Editing a nanobody against the spore protein Tlp

The target is the small, acid-soluble spore protein Tlp.

Target sequence: MTKNQNQYQQPNPDDRSDNVEKLQDMVQNTIENIEEAEASMEFASGEDKQRIKEKNARREQSIEAFRNEIQDESAARQNGYRS

Starting nanobody, numbered sequentially along the chain: AVQLQASGGGFVQPGGSLRLSCAASGFTVSRYSMGWFRQAPGKEREFVSAISWGDGSTYYADSVKGRFTISRDNSKNTVYLQMNSLRAEDTATYYCAAEVAGLSESEEYYQYWGQGTQVTVSS

Predicted starting complex, target first:
């Protein structure tokens, strides 16, 4: 079993907590994928290295988007008002 | 395996200084937001300071602004908390922590935690 989704019999009672946790998992998984790919580049050809670099650049863009959403959700969750 | 090791705590007189260190292994600190929290006996753990991934934007609790400085040394994979003008109220166990989002002051978003290091400010 290579994919393990969260399995709940009891849903998390706070929807914003669930959303942040899911986004945190996405960022963490993407960072791990970047680091695994960087490790594999030591054994890759020049063309494969370039493809890995391009894929990791897209992964970094995804991380930025996820982080922006986490920050928005976290601020709304902890602070209902802006000062 | 991700590990955070906090160190540098100790005894200091009021007005003194200490520098705490948080050395990371198993991940690159610049890809995470790194934070310091503290807990005094009988109190809830509270946010002290954080440094964001990438550009290194810094954040401070109001109680420590102007006295504490967080910094990051990517070549050593370590985050520091320089504590100046220490007061008795700064006495606490200090924890470093990491999370992936970068601006949360709530401990519930921090996924990785180091062991605490004790700071005691006493005459």
């Amino acid at each position: 079993m290579t994919k393990n989704q969260n399995q709940y019999q009891q849903p998390n009672p706070d929807d914003r907590s669930d959303n942040v946790e899911k986004l945190q998992d996405m960022v963490q998984n993407t960072i791990e994928n970047i680091e695994e790919a960087e490790a594999s580049m030591e054994f890759a050809s020049g063309e494969d290295k370039q493809r890995i670099k391009e894929k990791n650049a897209r992964r970094e863009q995804s991380i930025e988007a996820f982080r922006n959403e986490i920050q928005d959700e976290s601020a709304a969750r902890q602070n209902g008002y802006r000062s | 395996a991700v590990q955070l090791q906090a160190s540098g705590g100790g005894f200091v007189q009021p007005g003194g200084s200490l520098r705490l260190s948080c050395a990371a292994s198993g991940f690159t600190v610049s890809r995470y937001s790194m934070g310091w929290f503290r807990q005094a006996p009988g109190k809830e753990r509270e946010f002290v300071s954080a440094i964001s991934w990438g550009d290194g934007s810094t954040y401070y609790a109001d109680s420590v602004k102007g006295r504490f400085t967080i910094s990051r040394d990517n070549s050593k994979n370590t985050v520091y908390l320089q504590m100046n003008s220490l007061r008795a109220e700064d006495t606490a166990t200090y924890y470093c922590a990491a999370e992936v989002a970068g601006l949360s002051e709530s401990e519930e978003y921090y996924q990785y935690w180091g062991q605490g290091t004790q700071v005691t400010v006493s005459s």

Every structure and outcome here comes from a model's prediction, and none from an experiment.

Step 1. Q: Do E99D and A101T, both in CDR3, give the target a stronger partner than the starting design, our first baseline? A: No, a roughly equivalent one is predicted. Binder E99 has no lasting contact with the target, while A101 rests against target I70. The variant cannot be placed with confidence, so how the larger threonine fits is unknown. Neither edit is kept.

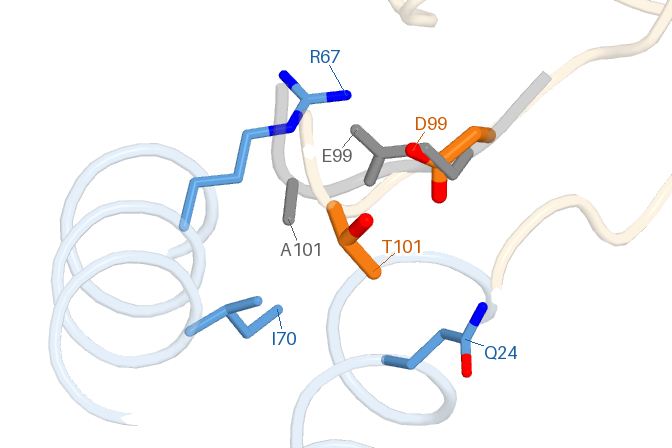
A101T and E99D near target Q24, R67 and I70, with old side chains in gray, new ones in orange and target residues in blue. Dashes in these pictures mark polar contacts in a single prediction; some don't hold up in repeat predictions, and the text doesn't count them.

Step 2. Q: If we introduce E99D alone, should we expect the binder to improve? A: No, expect no meaningful change. The edit shortens the side chain and keeps its negative charge. The pose is again uncertain, but the result suits a position with no steady part in the interface. The baseline stands.

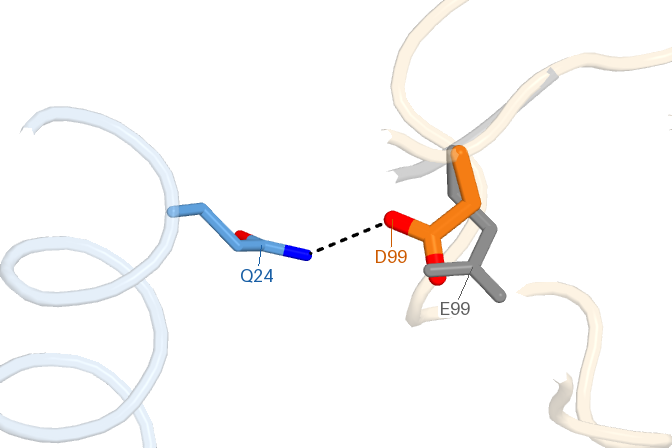
E99D, shown with target Q24.

Step 3. Q: Judge the CDR1 variant with T28I, R31S and Y32G: does binding drop? A: Yes, it is predicted to drop. In the baseline, T28 only grazes target E35, but R31 forms salt bridges with target E35 and E38 and a backbone hydrogen bond with target R67. Binder Y32 hydrogen-bonds to target Q28 and lies against it and target I31. No reliable pose emerges, though losing the positive charge and the aromatic ring is a plausible cause.

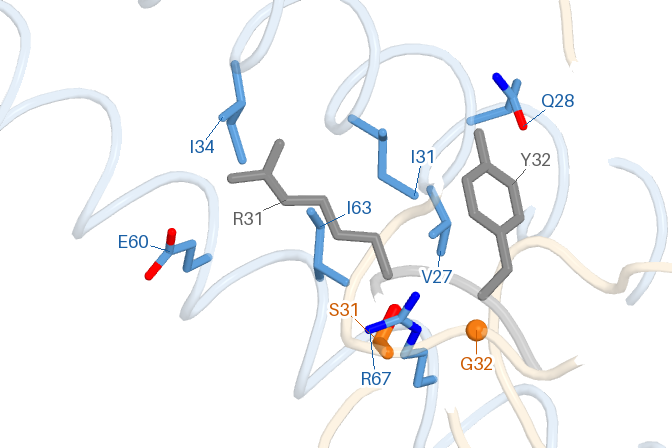
R31S and Y32G laid onto the baseline pose, near target Q28, I31, E60 and R67.

Step 4. Q: How would you rate R31H, W53D and V100W as a change to binding? A: Harmful, most likely, by the prediction. Histidine is shorter than arginine and usually uncharged. Aspartate removes the CDR2 ring that leans on target R67, and tryptophan adds bulk where V100, in CDR3, fits against target Q24 and V27. Any of these could hurt, and the variant's placement is unresolved.

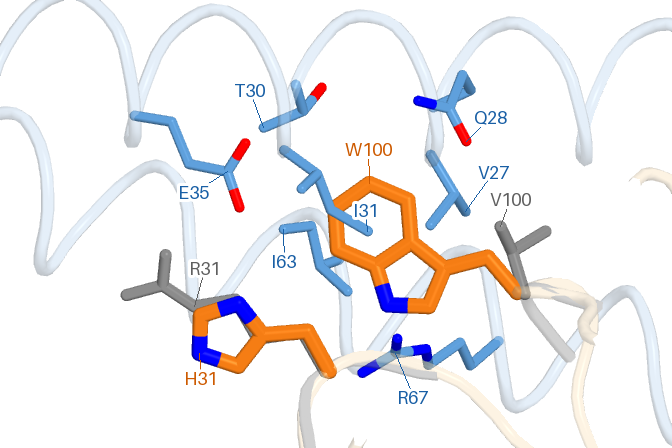
V100W and R31H laid onto the baseline pose, near target V27, I31, E35 and R67.

Step 5. Q: Do T28M, L103K and S106F make a stronger partner than the baseline? A: No, a weaker one is predicted. Binder T28 is marginal to this interface, and the CDR3 residues L103 and S106 make no consistent contact. With no trustworthy pose for the variant, the contacts do not explain the decline.

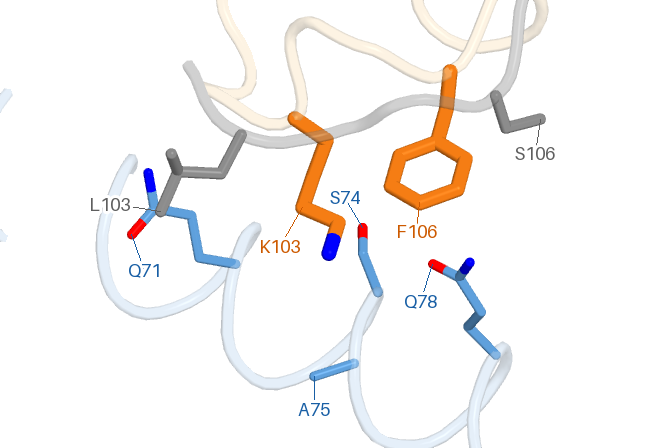
L103K and S106F, shown with target Q71, S74, A75 and Q78.

Step 6. Q: If we introduce R31K and V100I, should we expect an improvement? A: No, expect a decline. Lysine keeps the charge but lacks the broad, forked tip that arginine offers target E35 and E38. Isoleucine stays hydrophobic but needs more room beside target Q24 and V27. The new pose is uncertain and the edits come together, so we cannot say which matters.

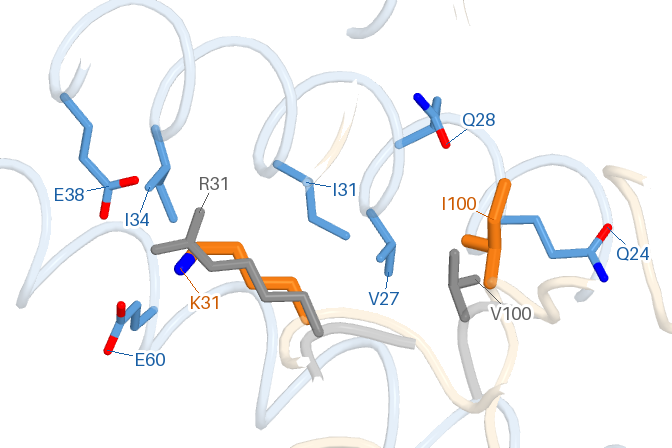
R31K and V100I, shown with target Q24, V27, E38 and E60.

Step 7. Q: Judge R31N, Y32D and E108N together: does binding drop? A: Yes, computed binding drops. CDR1 gives up a positive charge and trades a ring for a negative charge, which probably suits the nearby target glutamates poorly. Binder E108, in CDR3, has no regular contact to lose. This reading rests on the baseline, since the variant has no dependable pose.

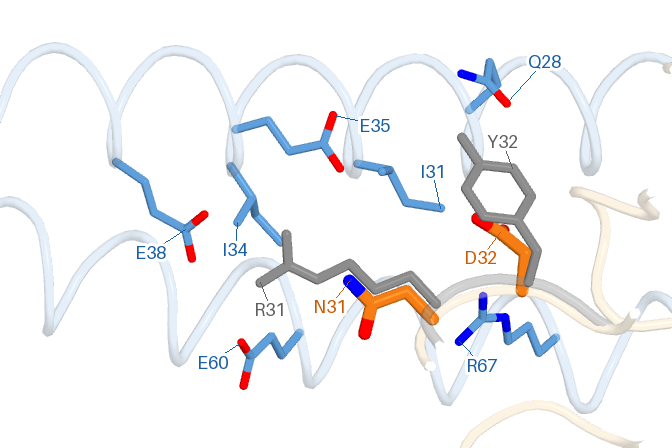
R31N and Y32D laid onto the baseline pose, near target Q28, I31, E35 and E38.

Step 8. Q: How do Y32Q, A101W and Y109E rate as a change to binding? A: Probably harmful, the model says. The edits remove the Y32 ring from target Q28 and I31, put a very large side chain beside target I70, and place a charge where Y109, in CDR3, covers hydrophobic target V20. Each could spoil the fit, but the new contacts cannot be read reliably. The starting design remains the baseline.

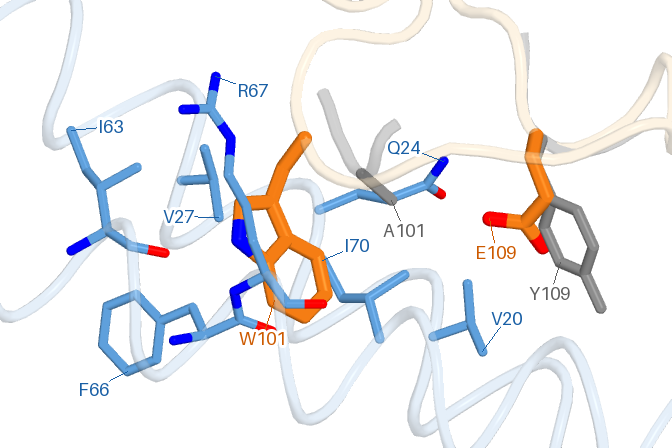
A101W and Y109E laid onto the baseline pose, near target V20, Q24, F66 and I70.

Step 9. Q: Do A101S and Q111R, both in CDR3, give the target a stronger partner? A: Yes, a stronger one is predicted. Like the alanine, S101 touches target I70, and it adds a hydrogen bond to target Q24. Binder R111 keeps the glutamine's contact with target Q24 and reaches target D25 to form a salt bridge. Both edits add a polar interaction while preserving packing, so either may contribute. This variant becomes the baseline.

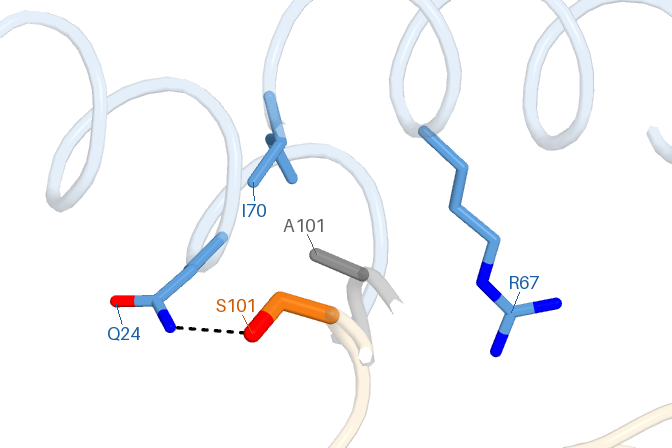
A101S, shown with target Q24, R67 and I70.

Step 10. Q: If we now introduce R31T and L103Y, should the binder improve? A: No, expect a decline. Threonine cannot replace the salt bridges from R31 to target E35 and E38. In this baseline L103 nestles against target I70 and S74, where a larger, flatter tyrosine may fit less well. The variant's position is too uncertain to confirm either idea, and both edits are dropped.

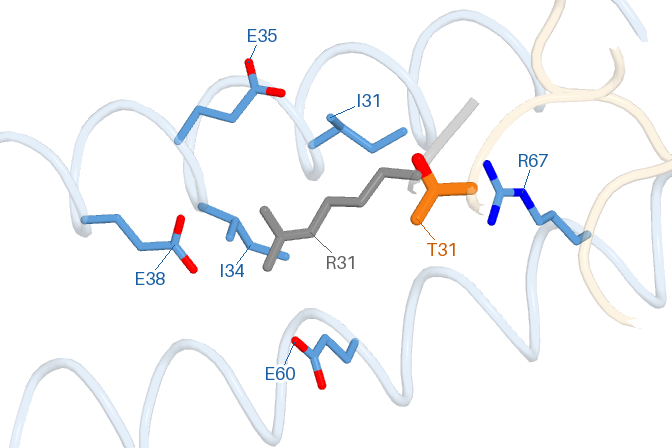
R31T, shown with target I31, E35, E38, E60 and R67.

Step 11. Q: Judge M34I in CDR1, D55G in CDR2 and E108A in CDR3: does binding drop? A: No, predicted binding climbs by a large margin. None of these positions steadily touches the target before or after, and S101 even loses its hydrogen bond to target Q24, so the contacts do not explain the gain. Shedding negative charge might ease repulsion from an acidic site, or the loops might settle more favorably, but these are guesses. All three edits enter the baseline.

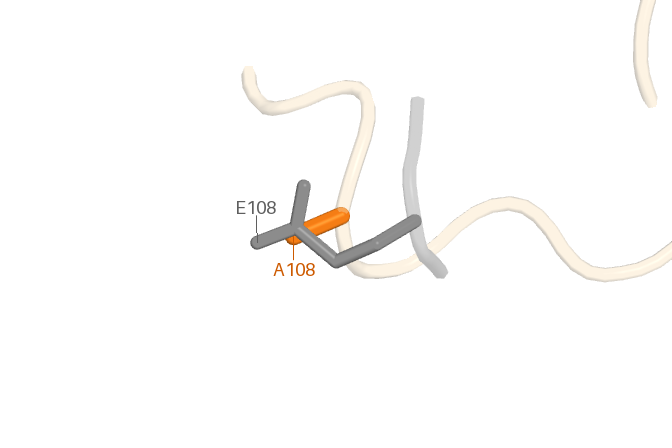
E108A, with no target residue close enough to be drawn.

Step 12. Q: How would you rate Y32L, Y109W and Y112R? A: Very harmful to binding, by the prediction. Binder Y32 and Y112, the latter in CDR3, both press on target Q28 and hydrogen-bond to it. Afterwards L32 has no stable contact and R112 merely brushes that glutamine. The binder shifts, with W109 spreading over target V20, Q24, I70 and S74, and F27 meeting target I31 and E32. Backbone hydrogen bonds from position 109 to target Q24 and from S101 to target Q71 disappear. The added packing apparently cannot make up for the losses.

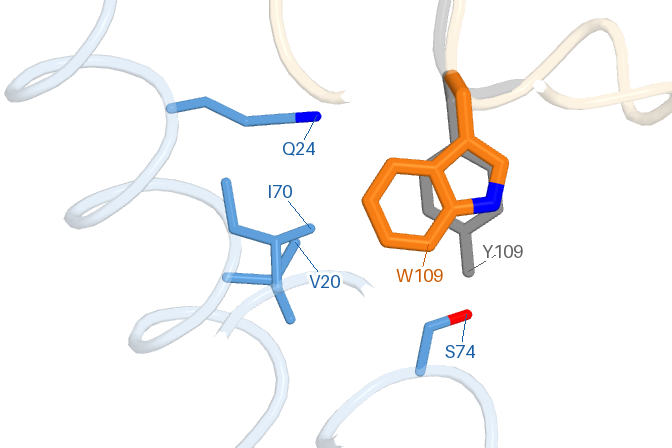
Y109W near target V20, Q24, I70 and S74, with the old binder laid onto the new pose.

Step 13. Q: Do S101A and E105I, both in CDR3, make a stronger partner than the baseline? A: No, a far weaker one is predicted. Alanine retains the serine's packing against target Q24 and I70 and its backbone hydrogen bond to target Q71. Binder I105 finds target Y81, where E105 has no steady partner, while L103 loses touch with target I70. The loop may be disturbed, but these modest changes hardly account for so large a fall.

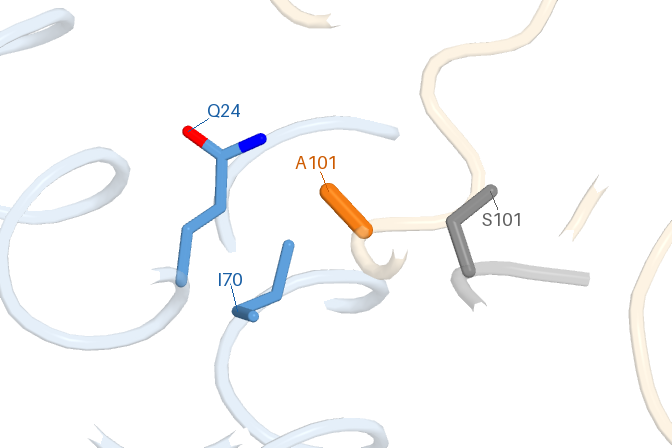
S101A, shown with target Q24 and I70.

Step 14. Q: If we introduce G55D, A108E and R111Q, should we expect an improvement? A: No, expect a steep decline. All three restore starting residues. Binder Q111 still touches target Q24 but has no salt bridge to target D25, and S101 loses its packing on target Q24 and its backbone bond to target Q71. Positions 55 and 108 still make no steady contact. Each edit makes the binder more negative, which fits the idea of charge repulsion without proving it.

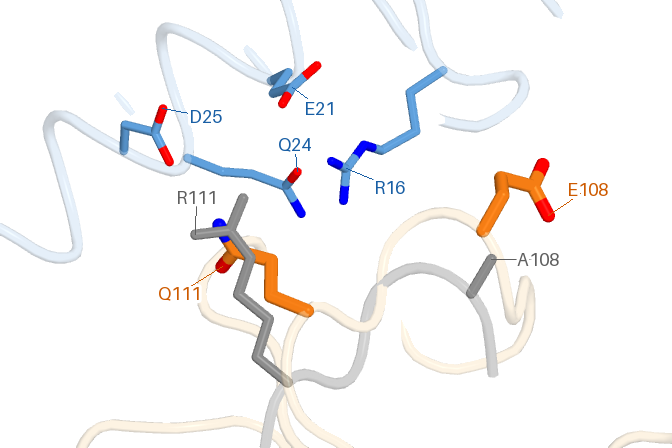
R111Q and A108E, shown with target R16, E21, Q24 and D25.

Step 15. Q: Judge the variant with T28K, Y32N and S101M: does binding drop? A: Yes, modelled binding drops sharply. Binder K28 gains a salt bridge to target E38 and keeps the backbone bond to target E35, though the threonine's other hydrogen bond there is gone. Binder M101 adds packing on target V20 and L23 but gives up the backbone bond to target Q71. Binder N32 loses the tyrosine's hold on target Q28 and I31. As in step 12, new contacts fail to rescue a variant lacking Y32, although that edit is not isolated.

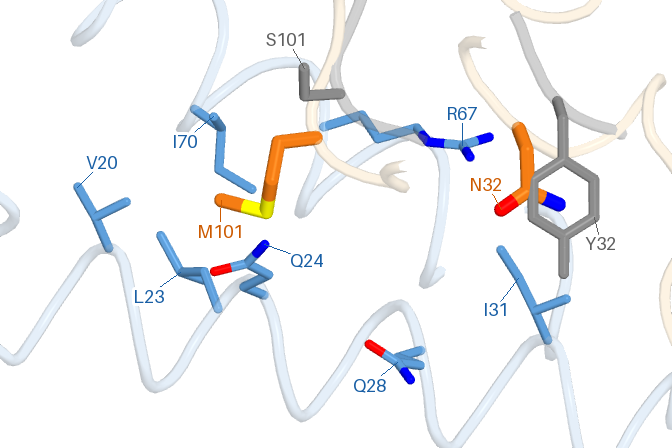
S101M and Y32N, shown with target V20, L23, Q28, I31 and I70.

Step 16. Q: How does F27R, in CDR1, rate as a change to binding? A: Strongly harmful, the model predicts. Binder F27 scarcely meets target E35, and arginine lies against it without forming a salt bridge. Elsewhere, binder A1 gains a backbone hydrogen bond to target E32, and L103 comes away from target I70. The phenylalanine may support the shape of CDR1 from within. Evidently, extra positive charge does not help everywhere.

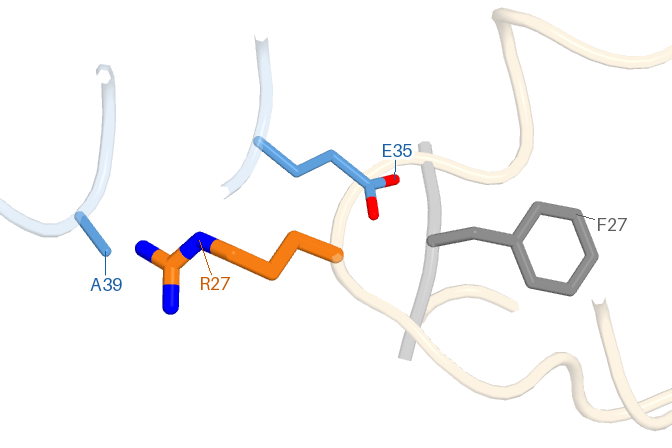
F27R, shown with target E35 and A39.

Step 17. Q: Does R31Q give the target a stronger partner? A: No, a much weaker one is predicted. In the baseline, still that of step 11, R31 forms salt bridges with target E35, E38 and E60 and lies along target I31. Glutamine is shorter and neutral, and the variant cannot be placed reliably. This single edit isolates the importance of R31, probably because its charge and reach suit that acidic cluster.

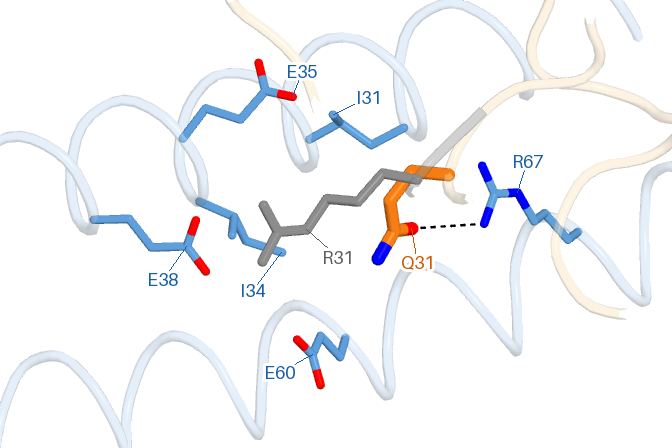
R31Q, shown with target I31, E35, E38, E60 and R67.

Step 18. Q: If we introduce S101T, should we expect the binder to improve? A: Yes, improvement is expected. Threonine keeps the serine's packing on target Q24 and I70 and the backbone bond to target Q71. Around it, binder V100 trades contact with target Q24 for target I31, R111 gains a hydrogen bond to target Q24, and Y112 gains one to target E32. The extra methyl group may seat CDR3 better. Threonine here brings no gain in step 1, so the benefit seems to depend on the surrounding sequence. The edit is kept.

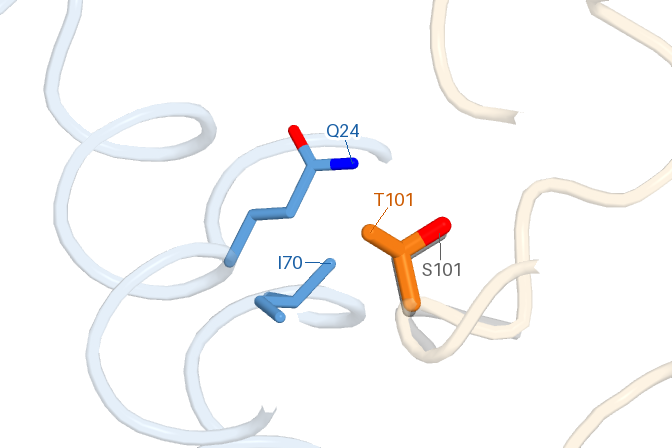
S101T, shown with target Q24 and I70.

The design from step 18 is the best overall, with a confidently modelled interface and predicted binding far better than at the start. Relative to the starting nanobody, it carries M34I, D55G, A101T, E108A and Q111R.

Final sequence: AVQLQASGGGFVQPGGSLRLSCAASGFTVSRYSIGWFRQAPGKEREFVSAISWGGGSTYYADSVKGRFTISRDNSKNTVYLQMNSLRAEDTATYYCAAEVTGLSESEAYYRYWGQGTQVTVSS

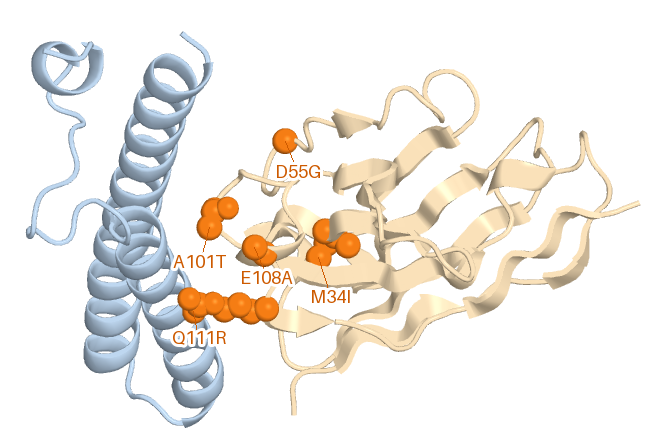
The whole final complex, with the target in pale blue, the binder in pale orange and side chains that differ from the start as orange spheres.

On this helical, acidic face of Tlp, the predictions favor well-placed positive charge. The clearest case is binder R31 among target E35, E38 and E60. Binder R111 beside target D25 also looks useful, as does removing the acids at binder positions 55 and 108, though that evidence comes from grouped edits.

The favored design also keeps tyrosines at 32 and 112 to pack and hydrogen-bond at target Q28. Its hydrophobic contacts come from W53 on target R67, V100 on target V27 and I31, L103 on target I70, and Y109 on target V20. At binder position 101, between target Q24 and I70, a small hydroxyl-bearing side chain does well, with threonine ahead of serine.

The predictions argue against replacing binder R31 or putting arginine in place of F27. Less directly, they argue against losing the Y32 ring, placing a bulky residue at 101 or adding negative charge to the loops. They give little reason to trade these established interactions for extra packing elsewhere.